Researcher: Which surface of the target does this binder cover?

Modeller: It covers a largely hydrophobic stretch of bacterial pyroglutamyl-peptidase I, made up of an exposed strand edge and the neighbouring helices. The structures and binding outcomes here are all computed, and none has been measured.

Researcher: The target sequence is MNRYQPDFVLCIGQAGGRTSLTPERVAINQDDARISDNEDNQPIDRPIRPDGASDYFSSLPIKAMVQAIKKEGLPASVSNTAGTFVCSHLMYQALYLVEKKFPYVKAGFMHIPYMMEQVVNRPTTPAMSLVDIRRGIEAAIGAMIEHGDQDLKLVGGETH

The starting minibinder, 63 residues long, is MKKIPFLDFDEPFEDFLGFILEVDKEKKKIYIKAESENPENKELLSKLFEDDLFKRFGFKIKR

In silico complex, binder last:
């Protein structure tokens, strides 16, 4: 009996206000609930997983992914904040599961911009063309496949 | 419309679109799962992940 286990898991979510593709470095074990409960309590520091670490770091080669996207002529950077409540929660849950049940799986999250047609009626909202978003995703996945086990060896050789 | 078990929002997330890509290097397949009930998410999924997107790396998308 075989059990499916991927080599890599990349979660992708759209985020308003971004003009680049941003692999995320870290997810923290906190839900930022903005809505009070029915008893006027607003838990500020509710953990997503009570038995999880305070944070989990992406195990993907996020620097290599950013480099590959930039080589396509597209803006990219490593983000240190997952941005939205839903995306941060999803990233944390994925990394928690990998840590607890699938320790050989490499996982992470990347934000992408809205595409132009999504913001036709929102003239101040940044966007990237669909074609460019696809090129960026392709480049990021290519780098993930090529550098998935080796990102740490590049730390001493980084250049600007 | 959108009910994620750990999210207790009553408002629609029409701007939130999310996917999970699972990469299998041995089989050279990429499995894609949508994380939104938003109908726009399905349309975006088809636009972003055309079947041949990863062809130059020898990978096929599995839906």
């Amino acid at each position: 009996m075989n059990r499916y286990q991927p080599d890599f898991v990349l979660c992708i979510g759209q985020a308003g206000g971004r003009t680049s593709l941003t692999p995320e470095r870290v997810a923290i074990n906190q839900d930022d609930a903005r809505i009070s409960d029915n008893e006027d309590n607003q838990p500020i520091d509710r953990p997503i997983r009570p038995d999880g670490a305070s944070d989990y770091f992406s195990s993907l080669p996020i620097k290599a992914m950013v480099q590959a996207i930039k080589k396509e002529g597209l803006p990219a950077s490593v983000s240190n904040t997952a941005g939205t409540f839903v995306c941060s929660h999803l990233m944390y849950q994925a990394l928690y599961l990998v840590e607890k049940k699938f320790p050989y799986v490499k996982a992470g999250f990347m934000h992408i911009p809205y595409m132009m047609e999504q913001v036709v009626n929102r003239p101040t909202t940044p966007a990237m063309s669909l074609v460019d978003i696809r090129r960026g995703i392709e480049a990021a996945i290519g780098a993930m496949i090529e550098h998935g086990d080796q990102d740490l060896k590049l730390v001493g050789g980084e250049t600007h | 419309m959108k009910k994620i078990p750990f999210l207790d929002f009553d408002e629609p997330f029409e701007d939130f679109l999310g996917f999970i890509l699972e990469v299998d290097k041995e089989k050279k397949k990429i499995y894609i799962k949508a994380e939104s009930e938003n109908p726009e998410n399905k349309e975006l999924l088809s636009k972003l992940f055309e079947d041949d997107l990863f062809k130059r790396f020898g990978f096929k998308i599995k839906r």

How do they fit together?

Modeller: The binder's first strand and adjoining loops form backbone hydrogen bonds with the target between Asp7 and Gln14. Its helices lie against the target from Met115 to Ile145. We compare each variant with the reference, the best design so far.

Researcher: Binder Phe13 rests on target Val86, and binder Phe54 on target Ile137, Glu138 and Ile141. Does Phe13Tyr+Phe54Val leave binding intact?

Modeller: No, it is predicted to impair binding. Tyr13 still meets Val86, but Val54 loses its hold on the target. The binder shifts, and its Glu50 loses a salt bridge to target Arg134. Valine is probably too short to replace the ring, though either mutation could contribute.

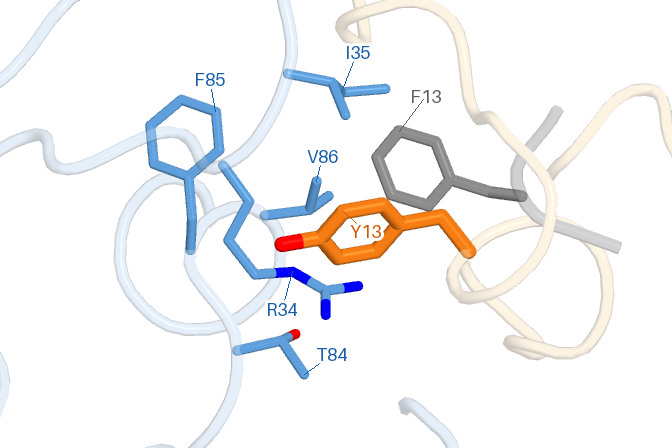
Phe13Tyr near target Phe85 and Val86, with the old side chain gray, the new one orange and target residues blue. Throughout, dashed lines are the polar contacts of just the one model drawn; the text goes by what most predictions agree on, which may be fewer bonds.

Researcher: Binder Glu50 makes that salt bridge, and binder Leu53 touches target Arg134 and Glu138. What would you expect from Glu50Gln+Leu53Phe?

Modeller: Expect weaker binding, likely. Gln50 only grazes Arg134, while Phe53 adds target Ile137 in a shifted complex. The extra packing may not repay the lost charge pair.

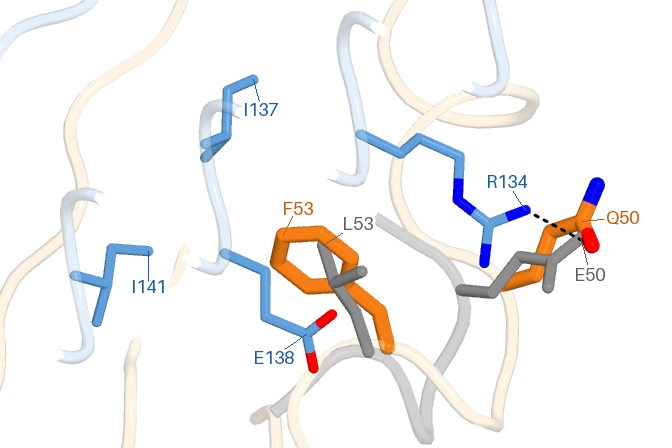
Leu53Phe and Glu50Gln beside target Arg134, Ile137 and Glu138.

Researcher: Binder Leu21 sits against target Ile12 and Ile141, with a backbone bond to Leu10. Binder Glu40 hydrogen-bonds to target Gln118. Does Leu21Phe+Glu40Asn make a better or worse binder?

Modeller: A far worse one, by prediction. Phe21 keeps its partners and adds target Ile137, but Asn40 loses Gln118. The binder moves, breaking the backbone bond from its Leu17 to target Gln14. The ring may crowd the strand pairing.

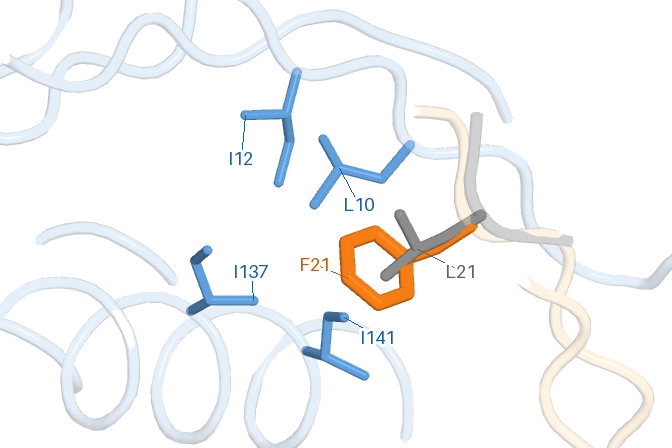
Leu21Phe among target Leu10, Ile12, Ile137 and Ile141.

Researcher: Binder Leu7 brushes target Phe85 and Val86, and binder Tyr31 brushes target Tyr4. Does Leu7Ile+Tyr31Asn weaken or strengthen the grip?

Modeller: It weakens the modelled grip. The binder settles differently, with Ile7 against target Val9 and Ala94 and Asn31 still just reaching Tyr4. Binder Arg56 loses a salt bridge to target Glu72, but the contacts give no clear cause.

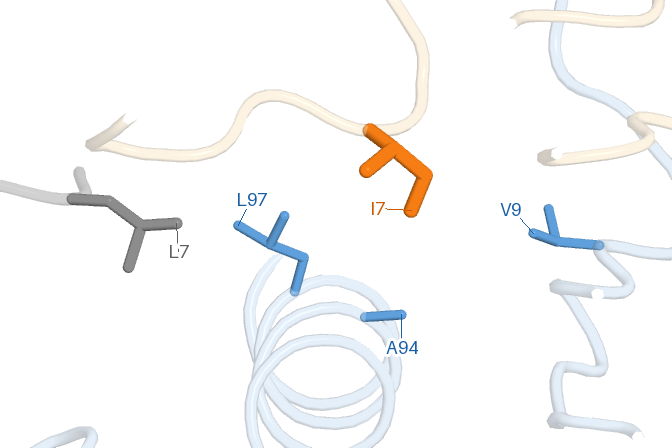
Leu7Ile near target Val9, Ala94 and Leu97, with the old binder overlaid on the new pose.

Researcher: Binder Ile20 skims target Val9, Leu10 and Cys11, while binder Leu44 lies on target Gln14 and Met115. Does binding survive Ile20Glu+Leu44Met intact?

Modeller: No, predicted binding falls. Glu20 presses on Val9 and Cys11, and Met44 trades Gln14 for target Gln118. As the binder shifts, its Val23 leaves target Met144 and Ile145. A charge against nonpolar strand residues may be costly.

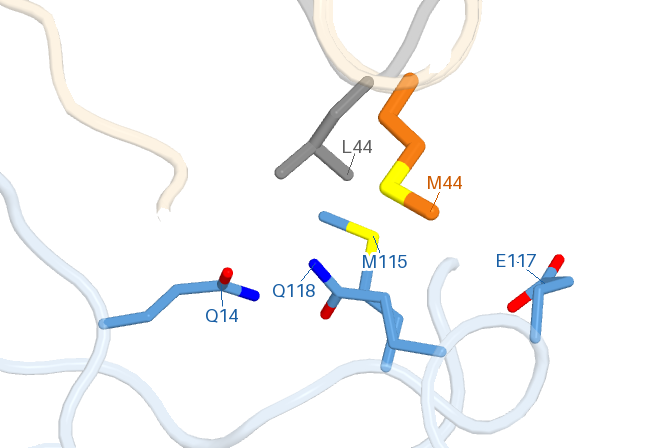
Leu44Met near target Gln14, Met115 and Gln118.

Researcher: Binder Tyr31 has that faint contact with target Tyr4, and binder Glu35 a similar one with target Leu90. What should we expect from Tyr31Phe+Glu35Asp?

Modeller: Probably weaker binding. Phe31 sits more firmly on Tyr4, Asp35 loses Leu90, and binder Arg56 again parts from target Glu72. These small changes don't readily explain the decline.

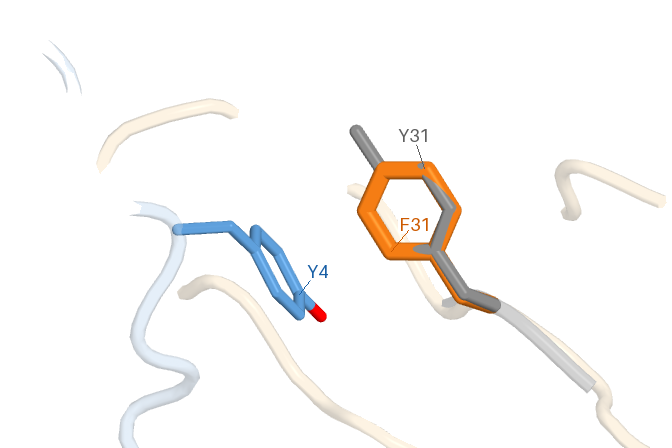
Tyr31Phe beside target Tyr4.

Researcher: Binder Phe16 covers target Val86 and Cys87, and binder Leu44 meets target Gln14 and Met115. Is the binder better or worse with Phe16Tyr+Leu44Tyr?

Modeller: Neither; it stays comparable in the prediction, so the reference stands. Tyr16 only brushes target Gln14 and Cys87, while Tyr44 spreads over target Met115, Glu117 and Gln118. Binder Val23 loses target Met144 and Ile145. Gains and losses may cancel.

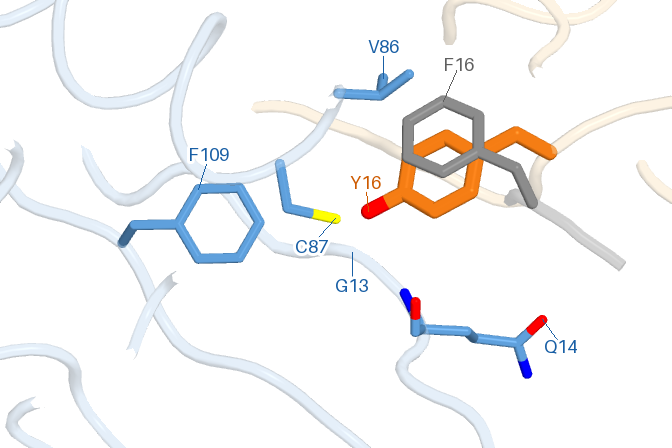
Phe16Tyr near target Gln14, Val86 and Cys87.

Researcher: Binder Glu22 rests against target Pro6, and binder Glu26 hardly reaches target Asp7. Does Glu22His+Glu26Gln loosen or tighten the grip?

Modeller: Neither, the computed grip is essentially unchanged, and we keep the reference. His22 adds target Val9, and Gln26 stays at the margin. Neither acid seems essential.

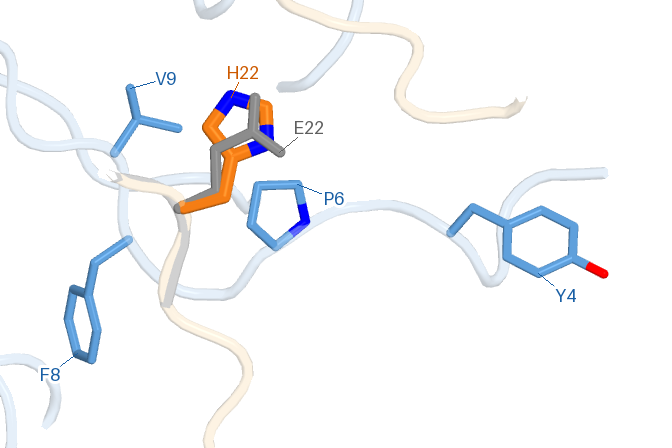
Glu22His near target Pro6 and Val9.

Researcher: Binder Leu21 contacts target Leu10, Ile12 and Ile141, with binder Glu26 at the fringe by target Asp7. Does Leu21Ser+Glu26Asp leave binding intact?

Modeller: No, it severely impairs predicted binding. The binder adopts a different placement, with Ser21 off the target and Asp26 grazing target Ile145. Serine probably removes a hydrophobic anchor. Together with the phenylalanine variant, this suggests that position 21 needs both the right size and nonpolar character.

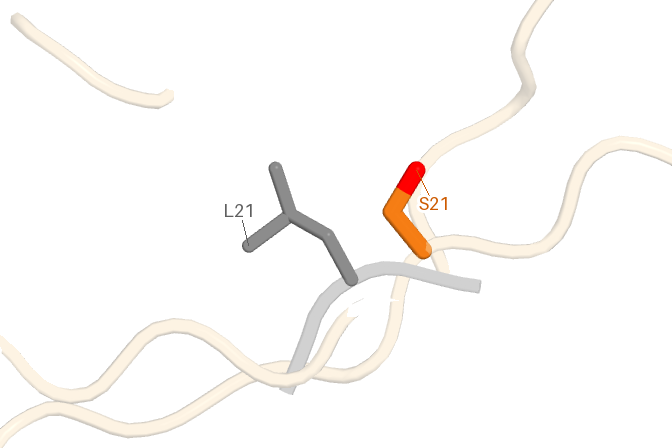
Leu21Ser with the old binder overlaid on the new pose and no target residue close enough to draw.

Researcher: Binder Glu50 pairs with target Arg134, and binder Phe59 leans on target Ile145. What would you expect from Glu50Trp+Phe59Leu?

Modeller: Expect much weaker binding. The binder shifts, Trp50 lies against Arg134 with no salt bridge, and Leu59 still touches Ile145. As with glutamine at 50, the missing charge is a plausible cause, though losing the ring at 59 may also matter.

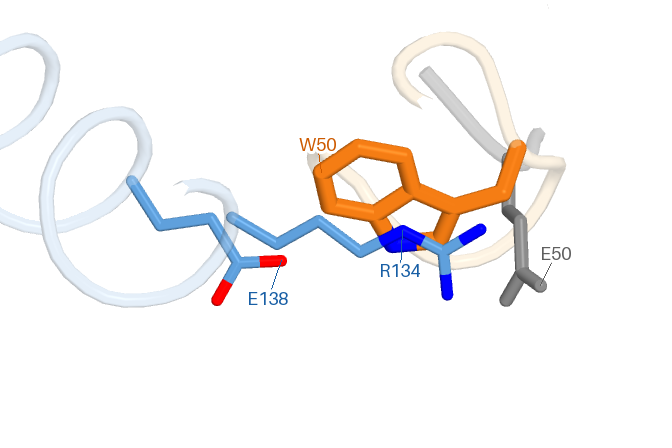
Glu50Trp beside target Arg134 and Glu138.

Researcher: Binder Asp15 has no lasting partner on the target, and binder Phe59 has Ile145. Does Asp15Phe+Phe59Ile give a better or worse binder?

Modeller: A much worse binder, according to the prediction. Phe15 finds no partner either, and Ile59 nearly loses Ile145. Both variants that replace Phe59 fare badly, hinting that its ring matters, although each carries another mutation.

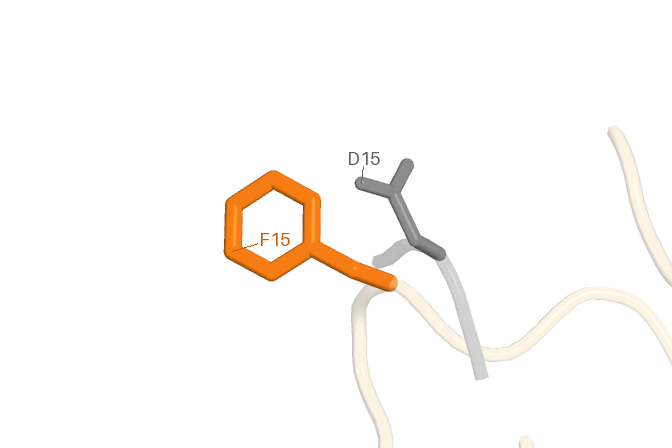
Asp15Phe with the old binder overlaid on the new pose and no target residue near enough to show.

Researcher: Binder Glu22 touches target Pro6, while binder Ser36 makes no consistent target contact. Does Glu22Tyr+Ser36Asn weaken or strengthen the grip?

Modeller: It strengthens the predicted grip, and this variant becomes the reference. Tyr22 lies over target Pro6 and Val9, while Asn36 stays clear. The binder shifts, bringing its Pro5 against target Tyr4, Gln5 and Pro6, although its Arg56 loses target Glu72. Histidine also reaches Val9 without a gain, so the larger ring or the repositioning may be what helps. Asn36 could also contribute indirectly.

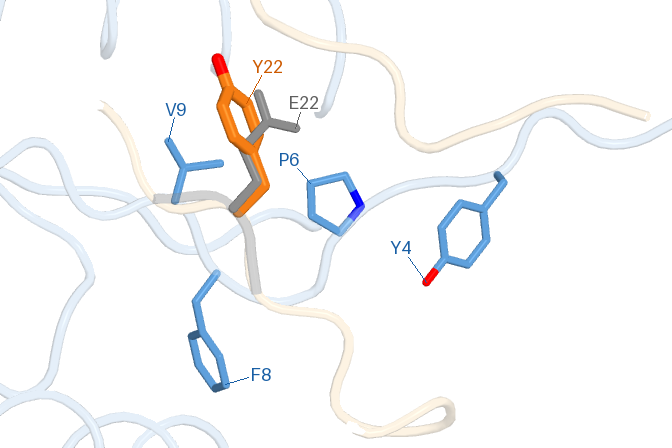
Glu22Tyr near target Tyr4, Pro6 and Val9.

Researcher: In this reference, binder Leu17 has a backbone bond to target Gln14. Binder Phe19 has one to target Ile12 and also rests on its side chain. Does Leu17Phe+Phe19Leu preserve binding?

Modeller: No, predicted binding drops sharply. Leu19 keeps its contacts, but Phe17 lies against Gln14 and target Met115 without the backbone bond. The binder moves, and its Pro5 leaves target Tyr4, Gln5 and Pro6. The bulky ring may pry open the end of the strand pairing.

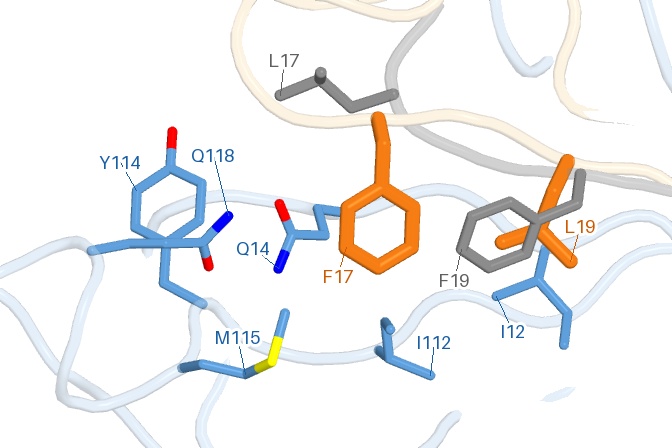
Leu17Phe and Phe19Leu near target Ile12, Gln14 and Met115.

Researcher: Binder Leu7 now nestles among target Ala94, Leu97, Val98 and Phe102, and binder Leu17 bonds to target Gln14. What would you expect from Leu7Asp+Leu17Gln?

Modeller: Weaker binding, most likely. Gln17 keeps the backbone bond, but Asp7 only skims target Arg3 and Phe102, and binder Pro5 loses much of its packing. A carboxylate probably suits that hydrophobic patch poorly.

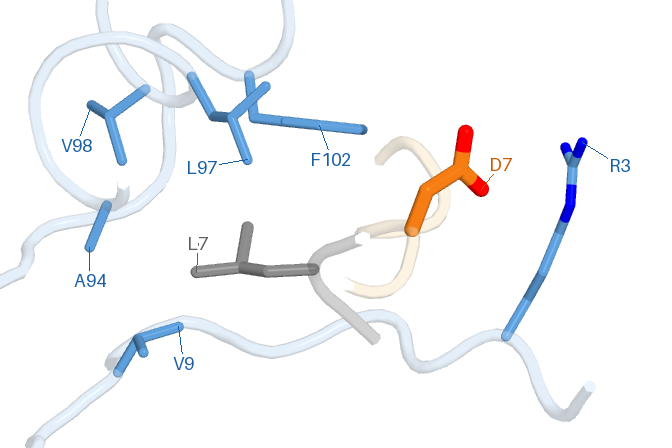
Leu7Asp near target Arg3, Ala94, Leu97 and Phe102.

Researcher: Binder Asn38 has no regular target contact, and binder Phe57 lies on target Glu138 and Gly142. Is the binder better or worse with Asn38Ser+Phe57Leu?

Modeller: Better, by prediction, so this becomes the reference. Ser38 stays off the target, while Leu57 keeps both partners and adds target Ile141. Binder Glu11 gains target His89, though binder Phe19 and Leu48 lose some packing. Leucine may fit the helix surface more closely, but its effect isn't separated from that of Ser38.

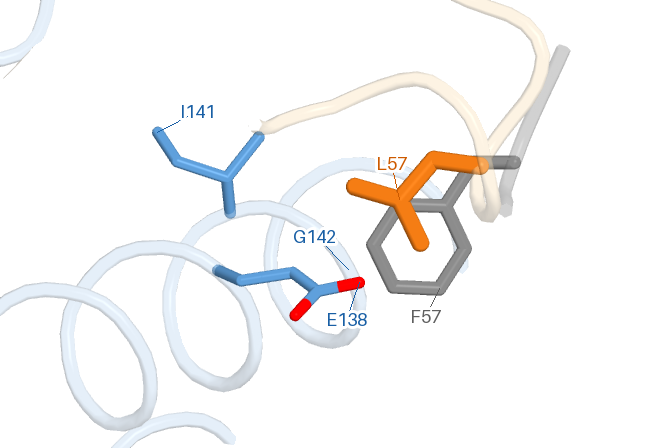
Phe57Leu against target Glu138, Ile141 and Gly142.

Researcher: Binder Pro12 doesn't engage the target. Binder Val23 forms backbone bonds to target Asp7 and Phe8, and tucks against Phe8, Met144 and Ile145. Does Pro12Ile+Val23Ile weaken or strengthen the grip?

Modeller: It weakens the computed grip. Binder Ile12 reaches target His89. Ile23 keeps the backbone bonds and Phe8 but loses Met144 and Ile145, and binder Leu21 leaves target Ile141. The added methyl may hold the strand away from the helix, or losing proline may loosen the loop.

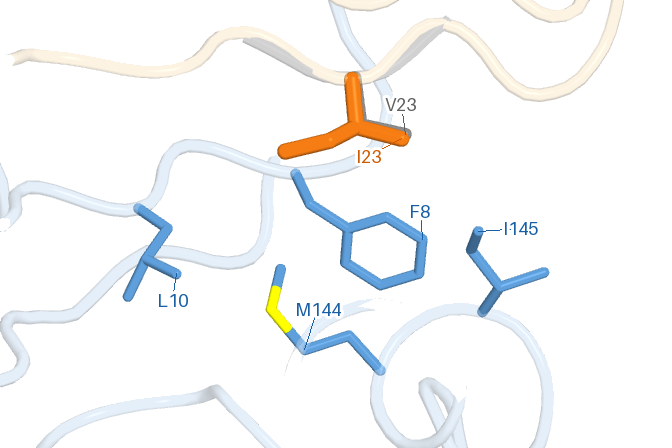
Val23Ile among target Phe8, Met144 and Ile145.

Researcher: Which design is best overall?

Modeller: The one carrying Glu22Tyr+Ser36Asn+Asn38Ser+Phe57Leu. It is predicted to bind far better than the start, with a confidently modelled interface. Its sequence is MKKIPFLDFDEPFEDFLGFILYVDKEKKKIYIKAENESPENKELLSKLFEDDLFKRLGFKIKR

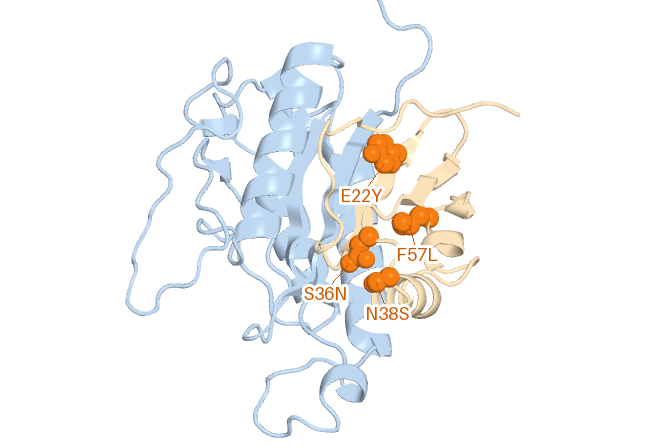
The whole final complex, with the target pale blue, the binder pale orange and side chains that differ from the start as orange spheres.

Researcher: What does this target want from a binder?

Modeller: The predictions favor continuous backbone pairing from binder Leu17, Phe19, Leu21 and Val23 to the target's edge strand. They favor medium and small aliphatic side chains at 21 and 23, and tyrosine at 22 over target Pro6 and Val9. Along the target's Ile137 to Ile145 helix face, they favor phenylalanine at binder 54 and 59 and leucine at 57, with an acid at 50 facing target Arg134. Binder position 7 appears to need a hydrophobic side chain by target Ala94 and Leu97.

Since the mutations come in pairs, these assignments are inferences. The predictions argue against extra bulk at binder 17, 21 and 23, polar residues at 7 and 21, smaller side chains at 54 and 59, and a neutral residue at 50.